A binder for this site on a pentapeptide repeat-containing protein had to cope with a chemically mixed surface. Acidic side chains lay among aromatic rings, small hydrophobic patches and a few basic groups, so charge, hydrogen bonding and shape all had to be satisfied together.

The target sequence was: MEGNLNRKFDLHKKWVETIGKEGEMLKLDEVDLRSFDLSGILLEQAYLIECIFDHLRLENIDFHTSLLASSTFKNAYLDKCDFYKSDLRYTDFSNCVIKNSRFSKGDCWEAIFRNAYLLDCNLINVSFYLTDFSWARLENIDISVATFEETLLGGVTLKNIKGIEEAHIKSINIGTLEKPILLKSDEAKKWMLEKCEVSG

The starting binder was a nanobody, numbered here sequentially along its chain: QVQLVESGGGLVQAGGSLRLSCAASGIILKRSVMAWYRQDPGKQRALVARIVNKRRIYYDDSVKGRFTISRDNAKNTVHLQMNSLKPEDTAVYYCNARPYDMREQYWGQGTQVTVSS

Structure prediction before any mutation:
Amino acid sequence: MEGNLNRKFDLHKKWVETIGKEGEMLKLDEVDLRSFDLSGILLEQAYLIECIFDHLRLENIDFHTSLLASSTFKNAYLDKCDFYKSDLRYTDFSNCVIKNSRFSKGDCWEAIFRNAYLLDCNLINVSFYLTDFSWARLENIDISVATFEETLLGGVTLKNIKGIEEAHIKSINIGTLEKPILLKSDEAKKWMLEKCEVSG
Amino acid sequence: QVQLVESGGGLVQAGGSLRLSCAASGIILKRSVMAWYRQDPGKQRALVARIVNKRRIYYDDSVKGRFTISRDNAKNTVHLQMNSLKPEDTAVYYCNARPYDMREQYWGQGTQVTVSS
Repeated sequence: MEGNLNRKFDLHKKWVETIGKEGEMLKLDEVDLRSFDLSGILLEQAYLIECIFDHLRLENIDFHTSLLASSTFKNAYLDKCDFYKSDLRYTDFSNCVIKNSRFSKGDCWEAIFRNAYLLDCNLINVSFYLTDFSWARLENIDISVATFEETLLGGVTLKNIKGIEEAHIKSINIGTLEKPILLKSDEAKKWMLEKCEVSG
Repeated sequence: QVQLVESGGGLVQAGGSLRLSCAASGIILKRSVMAWYRQDPGKQRALVARIVNKRRIYYDDSVKGRFTISRDNAKNTVHLQMNSLKPEDTAVYYCNARPYDMREQYWGQGTQVTVSS
């Protein structure tokens, strides 16, 4: 298994570097990556559905434009990772620490960030439909032009959030999925502004 | 072309069981969010059970403990095991699919479940 996967990584590297002329695009489905050192492995523009990255330490990993639907990163540590234009629908980042990472133009439809700590992250133009930030801590985050719709923010801590006025906040849920407390439009924006702690 | 076909509905006495099946062609159910909805006469469709992946399964409160959603990847089918049926479970049941790599969702034509008292 490890040898087969390493061969797929090598083929993907060639595929990326030759802009599709040689090699083969990485396609992993239900692969457990917890025992692998992913340092130096190209994971951009890859098909990585329902893969397990739980508990890993992911530093400087480029996932841009990857299909990551239903993949999990539970209890992982992410630093300087790039999810630009990635499909993150149904992913699970519960209890993650995520630092210095870019999610801009990503799709976080029903993604879970429960109890996660996001620090110095770029969330510009991200879609947060039914995304679960319950009990998450977001600090030094830019959400300009991001879309919020029924986004779960119960128990969330917001500190130094940029772009609340520029975000498309259709609705947020400050309750639970089972017992929603929906705030819409201006009320949702006001709640987020009041909730947000500002410090220098 | 994507096609979802439900089967297994019918008439059953209260307390009985039914097993609904949804067979898919044109998509791979293993890599899809699958759901069962119900529609009562004159009402909108309501979510009954949903399986996002093997670790994320949702049930409406009214069916928890009685209904079980599952997938058979070898047959590319999804099932709804309906136990301890009640007259209020009477409805048309629809299979719904949203593939992980598509933004679109697909519906079956529905199967009638009728539970007599």

All structures and rankings below came from prediction, and none from measured affinities. Each trial made one substitution in the best design so far and was judged against that design.

The first trial changed R to H at position 31, in CDR1. The arginine had formed a salt bridge with target D29 and rested against target Y47. The modelled interface improved, and H31 was carried forward. Histidine hydrogen-bonded to D29 and lay against target I49, suggesting that a compact polar ring could serve both the acid and its hydrophobic neighbor.

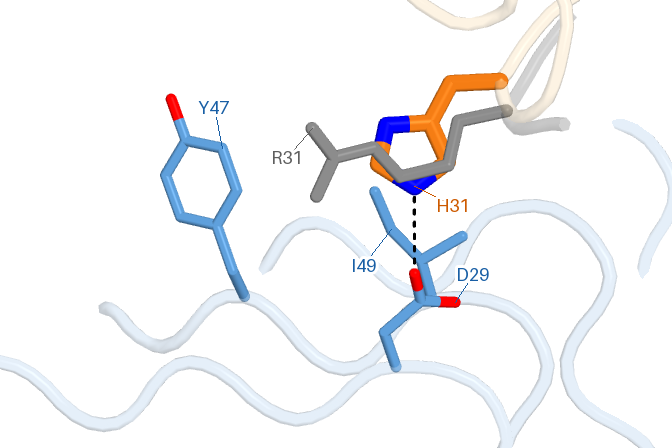
R to H at position 31 with target D29, Y47 and I49, showing the old side chain in gray, the new one in orange and target residues in blue. Each close-up shows one of several predicted models, with close polar atoms joined by dashes; the discussion ignores those that don't recur across predictions.

Next came Y to W at position 100, in CDR3. The tyrosine had nestled among target I49, A69, S70 and Y90, hydrogen-bonding to S70 and, through its backbone, to target R89. The ranking was essentially unchanged, so tyrosine stayed. Tryptophan kept the packing and extended it to target E50, but lost the hydrogen bonds. The larger ring may have offset that loss.

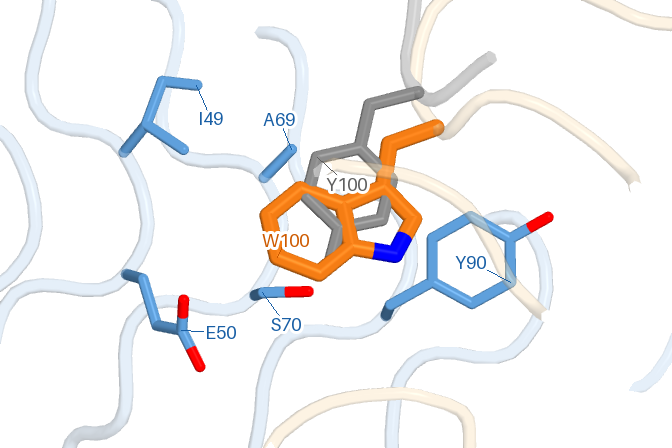
Y to W at position 100, with target I49, E50, A69, S70 and Y90.

R to E at position 50, in CDR2, replaced an arginine that had been salt-bridged to target E110. This design ranked worse. The glutamate put a negative charge near E110, and binder R56 also lost its salt bridge to that residue. Although binder R98 gained one, repulsion between the acids was the likely cost.

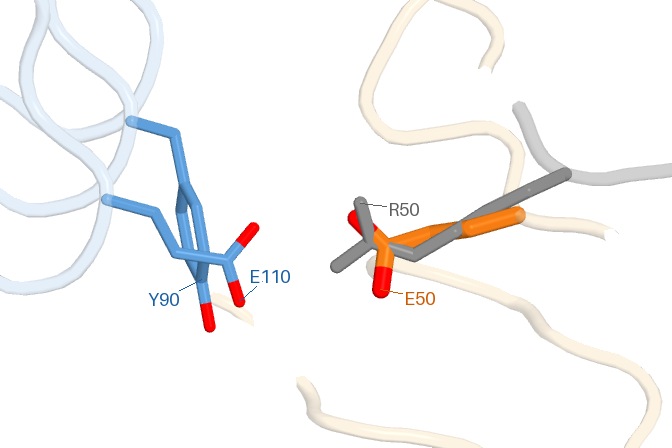
R to E at position 50, with target Y90 and E110.

The following trial changed V to Q at position 52, where valine had leaned on target Y90. The calculation disfavored it. Glutamine kept that contact and hydrogen-bonded to target S70 and the Y90 backbone, but binder N53 lost its hold on S70 and binder K54 its salt bridge to target E30. The new bonds seemed to come at the neighbors' expense.

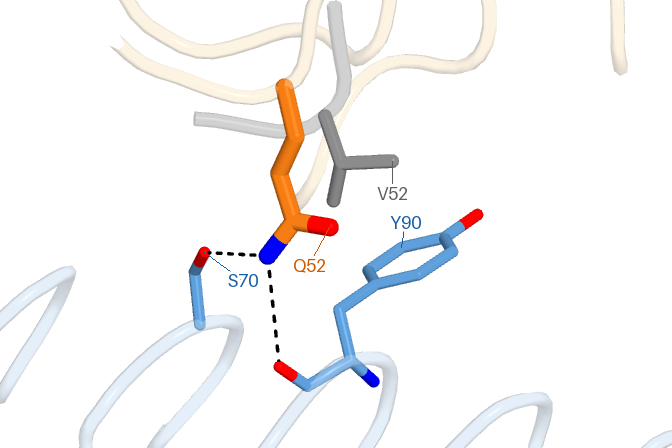
V to Q at position 52, with target S70 and Y90.

D to Y at position 101 replaced a CDR3 aspartate whose backbone had hydrogen-bonded to target R89. The design ranked better, and Y101 joined H31. The tyrosine only grazed target L67 and R89, so its own contacts explained little. Elsewhere, binder R103 gained a salt bridge to target D87 and binder R56 a hydrogen bond to the target Y90 backbone. Removing a negative charge near an acidic surface may have helped.

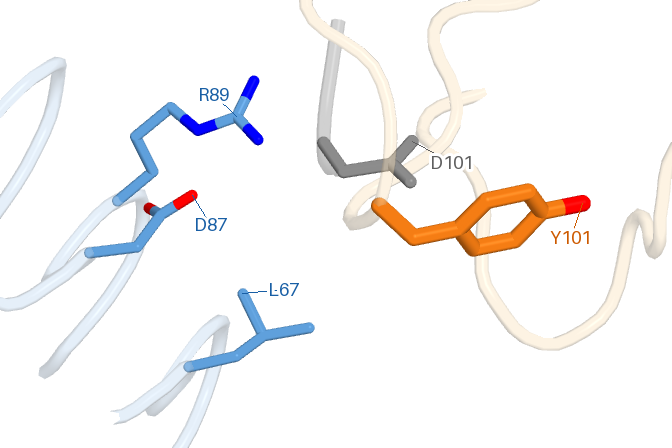
D to Y at position 101, with target L67, D87 and R89.

V to W at position 52 again altered the valine beside target Y90. The modelled interface deteriorated. Tryptophan lay against Y90 and hydrogen-bonded to target E110, but, as with glutamine, binder N53 parted from target S70 and binder K54 from target E30. The cost again appeared to fall on the adjoining loop.

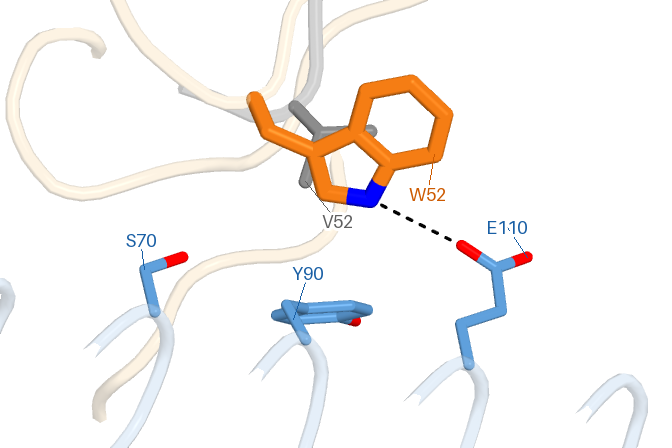
V to W at position 52, with target S70, Y90 and E110.

The next substitution was R to A at position 103. This CDR3 arginine had formed salt bridges with target D87 and D107, while lying against the like-charged target R89. The result ranked worse. Alanine made only faint contact with R89 and reached neither acid, which suggested that attraction to the aspartates had outweighed the nearby repulsion.

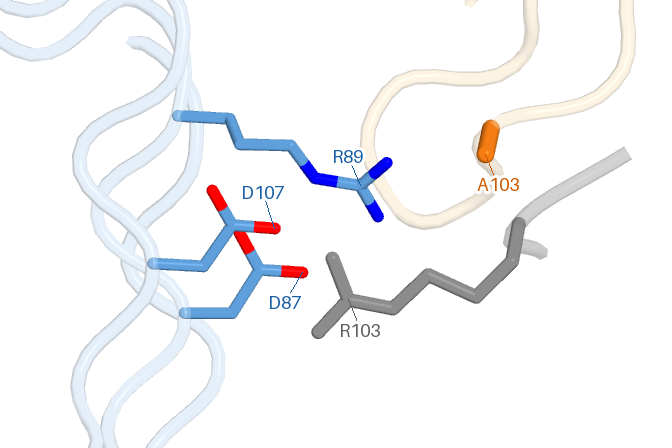
R to A at position 103, with target D87, R89 and D107.

R to F at position 56 replaced a CDR2 arginine that had hydrogen-bonded to the backbone of target Y90 and E110 and rested on target I112. The calculation strongly disfavored it. Phenylalanine made contact with Y90 and I112, but its ring had no donors for the backbone carbonyls, and several CDR3 contacts also disappeared. Hydrophobic contact was apparently a poor exchange for those hydrogen bonds.

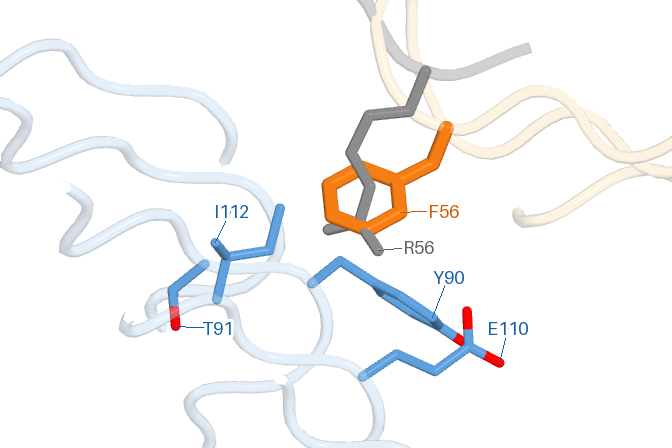
R to F at position 56, with target Y90, T91, E110 and I112.

In CDR1, V to A at position 33 shortened another side chain that had sat against target Y90. This variant ranked worse. Alanine still touched Y90, so the contacts gave no clear explanation, though a lone methyl group probably covered the ring less well than branched valine.

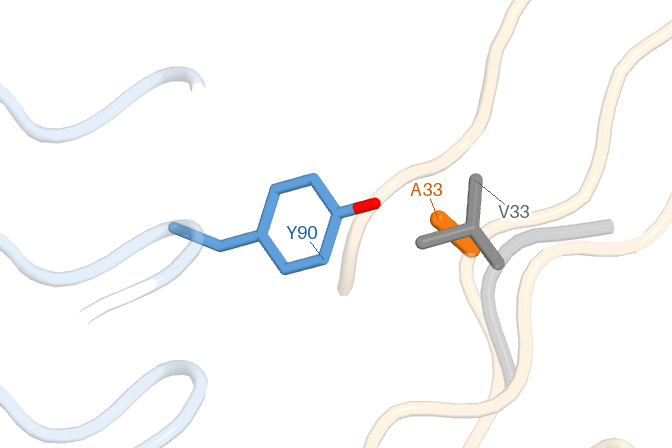
V to A at position 33, with target Y90.

Y to R at position 101 replaced the tyrosine that had lightly brushed target L67 and R89. The modelled interface deteriorated. Arginine only skimmed target Y47, L67 and R89, while binder R103 lost its salt bridge to target D87. Taken with the earlier aspartate, this hinted that an uncharged ring suited the spot better than either charge.

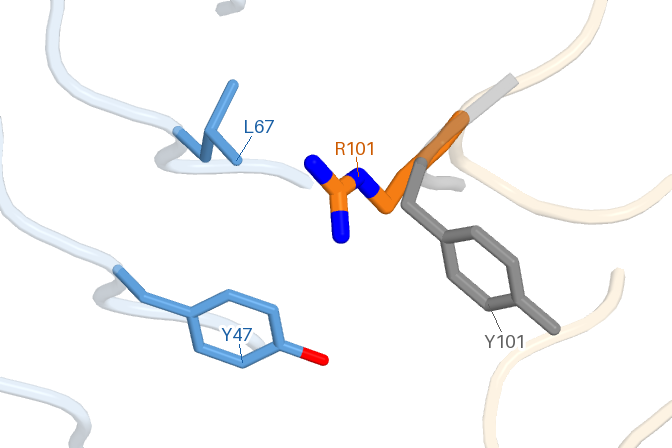
Y to R at position 101, with target Y47 and L67.

The next trial made N to L at position 53, where asparagine had touched and hydrogen-bonded to target S70. It ranked far worse. Leucine, similar in size, pressed against target E50 and S70 but could hydrogen-bond to neither, and binder K54 lost its salt bridge to target E30. Covering polar groups with a nonpolar side chain was a plausible cause.

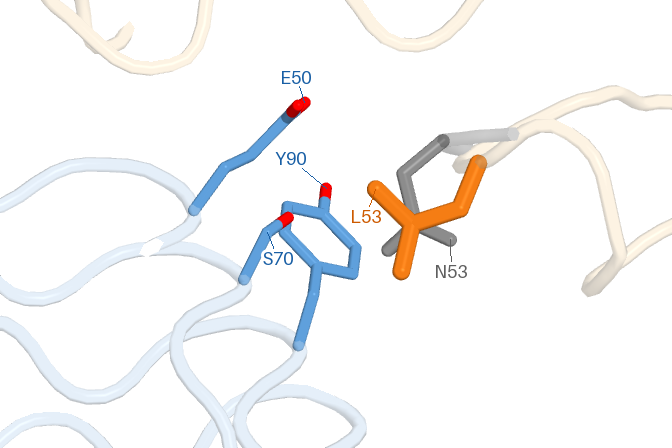
N to L at position 53, with target E50, S70 and Y90.

Y to F at position 100 removed only a hydroxyl. In the best design so far, this tyrosine had hydrogen-bonded to target E50 and S70 while packing among target I49, A69, S70 and Y90. The modelled interface deteriorated sharply. Phenylalanine preserved the packing and the backbone bond to target R89, but the side-chain hydrogen bonds vanished, and binder N53 also let go of S70. Unlike tryptophan, it offered neither extra surface nor a polar group, which may explain the difference.

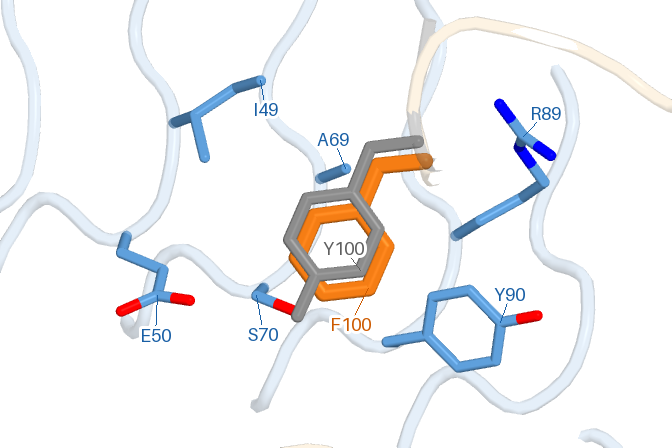
Y to F at position 100, with target I49, E50, A69, S70, R89 and Y90.

V to Y at position 52 revisited the valine lying on target Y90. The calculation showed no clear preference, and valine was retained. Like tryptophan, tyrosine touched Y90, hydrogen-bonded to target E110 and cost binder N53 its contact with target S70. It spared the salt bridge between binder K54 and target E30, however, perhaps allowing gains and losses to balance.

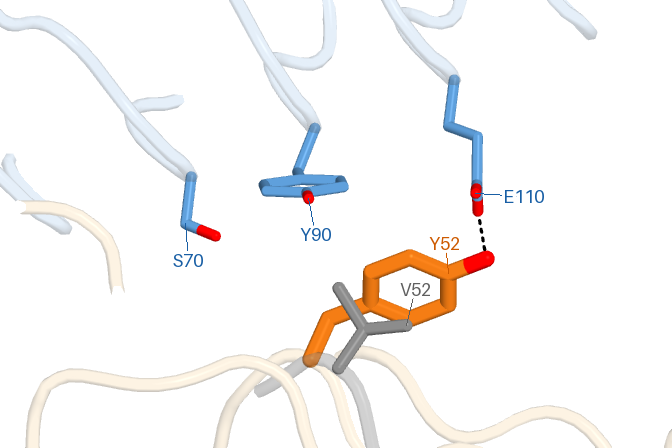
V to Y at position 52, with target S70, Y90 and E110.

R to K at position 56 kept the charge of the arginine that had hydrogen-bonded to the target backbone at Y90 and E110 and lain on target I112. The design ranked worse. Lysine made only glancing contact with E110 and I112, and nothing else shifted. The position thus seemed to depend on arginine's reach and broad array of donors, beyond its charge.

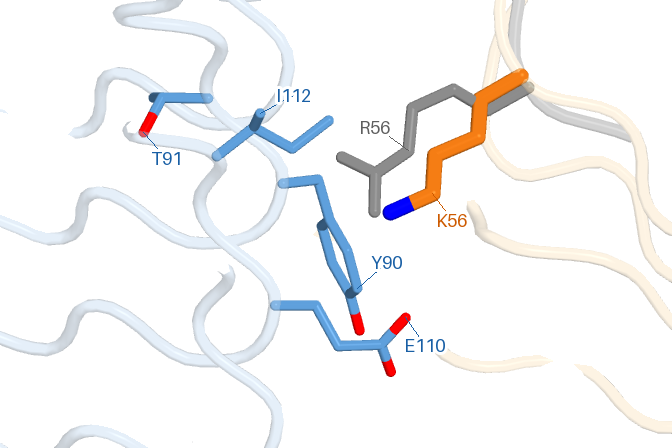
R to K at position 56, with target Y90, T91, E110 and I112.

The same exchange, R to K at position 103, replaced the arginine paired with target D87 and D107. The ranking held level, and arginine stayed. Lysine reproduced the salt bridges, though it no longer packed against target R89 and D107. Here a positive charge on a long side chain appeared sufficient.

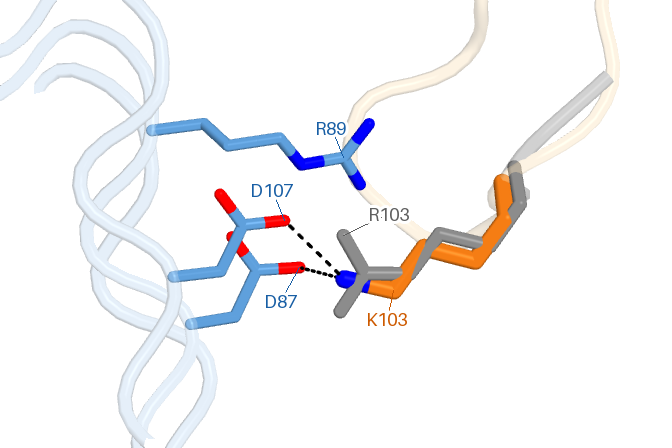
R to K at position 103, with target D87, R89 and D107.

R to K at position 50 altered the arginine that had been salt-bridged to target E110. The calculation favored it, and K50 was carried forward with H31 and Y101. Lysine maintained the salt bridge, while binder Y58 gained contact with target L177 and binder Y101 settled against target Y47 and I49. Binder Y100 lost its hydrogen bond to target E50. The slimmer cation may have let the surfaces seat better while still satisfying E110.

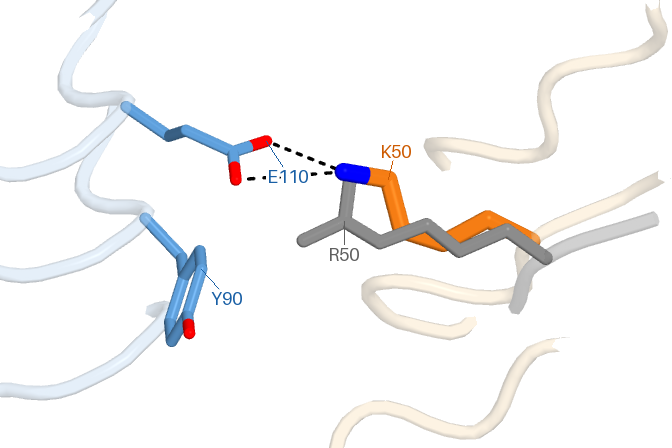
R to K at position 50, with target Y90 and E110.

R to K at position 103 was then tried in this new background, where the arginine still paired with target D87 and D107. The design ranked about the same, so arginine was kept. Lysine again held the salt bridges and now lay against target R89, while binder Y58 lost contact with target L177. Either cation seemed able to serve the aspartates.

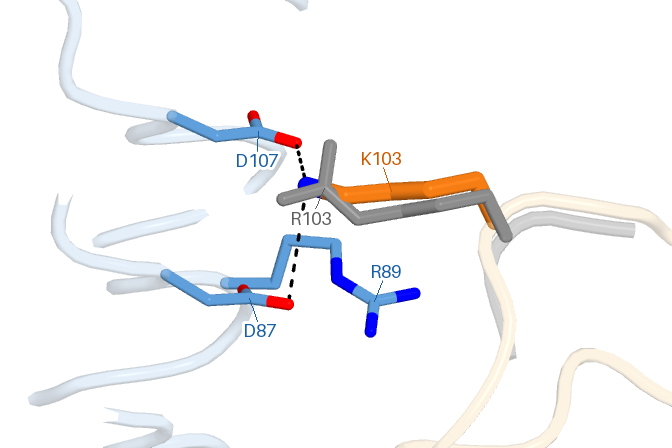
R to K at position 103 in the design carrying K50, with target D87, R89 and D107.

The best design overall combined R to H at position 31, R to K at position 50 and D to Y at position 101. It ranked far better than the start, and its interface was predicted with confidence.

Its sequence was: QVQLVESGGGLVQAGGSLRLSCAASGIILKHSVMAWYRQDPGKQRALVAKIVNKRRIYYDDSVKGRFTISRDNAKNTVHLQMNSLKPEDTAVYYCNARPYYMREQYWGQGTQVTVSS

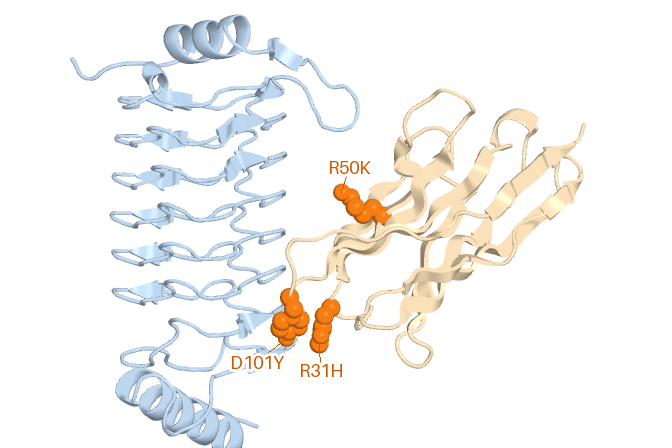
The final complex, with the target in pale blue, the binder in pale orange and side chains that differ from the start as orange spheres.

For this target, the predictions favored a core of ring packing and hydrogen bonds, flanked by positive charges. At the core, binder Y100 lay among target I49, A69, S70 and Y90, with its hydroxyl bonded to S70, and tryptophan was a tolerated alternative. Binder N53 supplied a small polar partner for S70, while valines at positions 33 and 52 covered Y90. Toward the edge, the calculation preferred histidine at position 31 beside target D29, and tyrosine at position 101 over target Y47, I49 and L67.

The binder's positive charges had distinct requirements. Position 50 did best with lysine facing target E110, position 56 called for arginine to reach the target backbone, and position 103 accepted either beside target D87 and D107. The predictions argued against an acid facing E110, a charge at position 101, and alanine at position 33 or 103. Larger residues at position 52 unsettled neighboring contacts and brought no gain. The heaviest predicted penalties came from replacing the hydrogen-bonding side chains at positions 53, 56 and 100 with purely hydrophobic ones.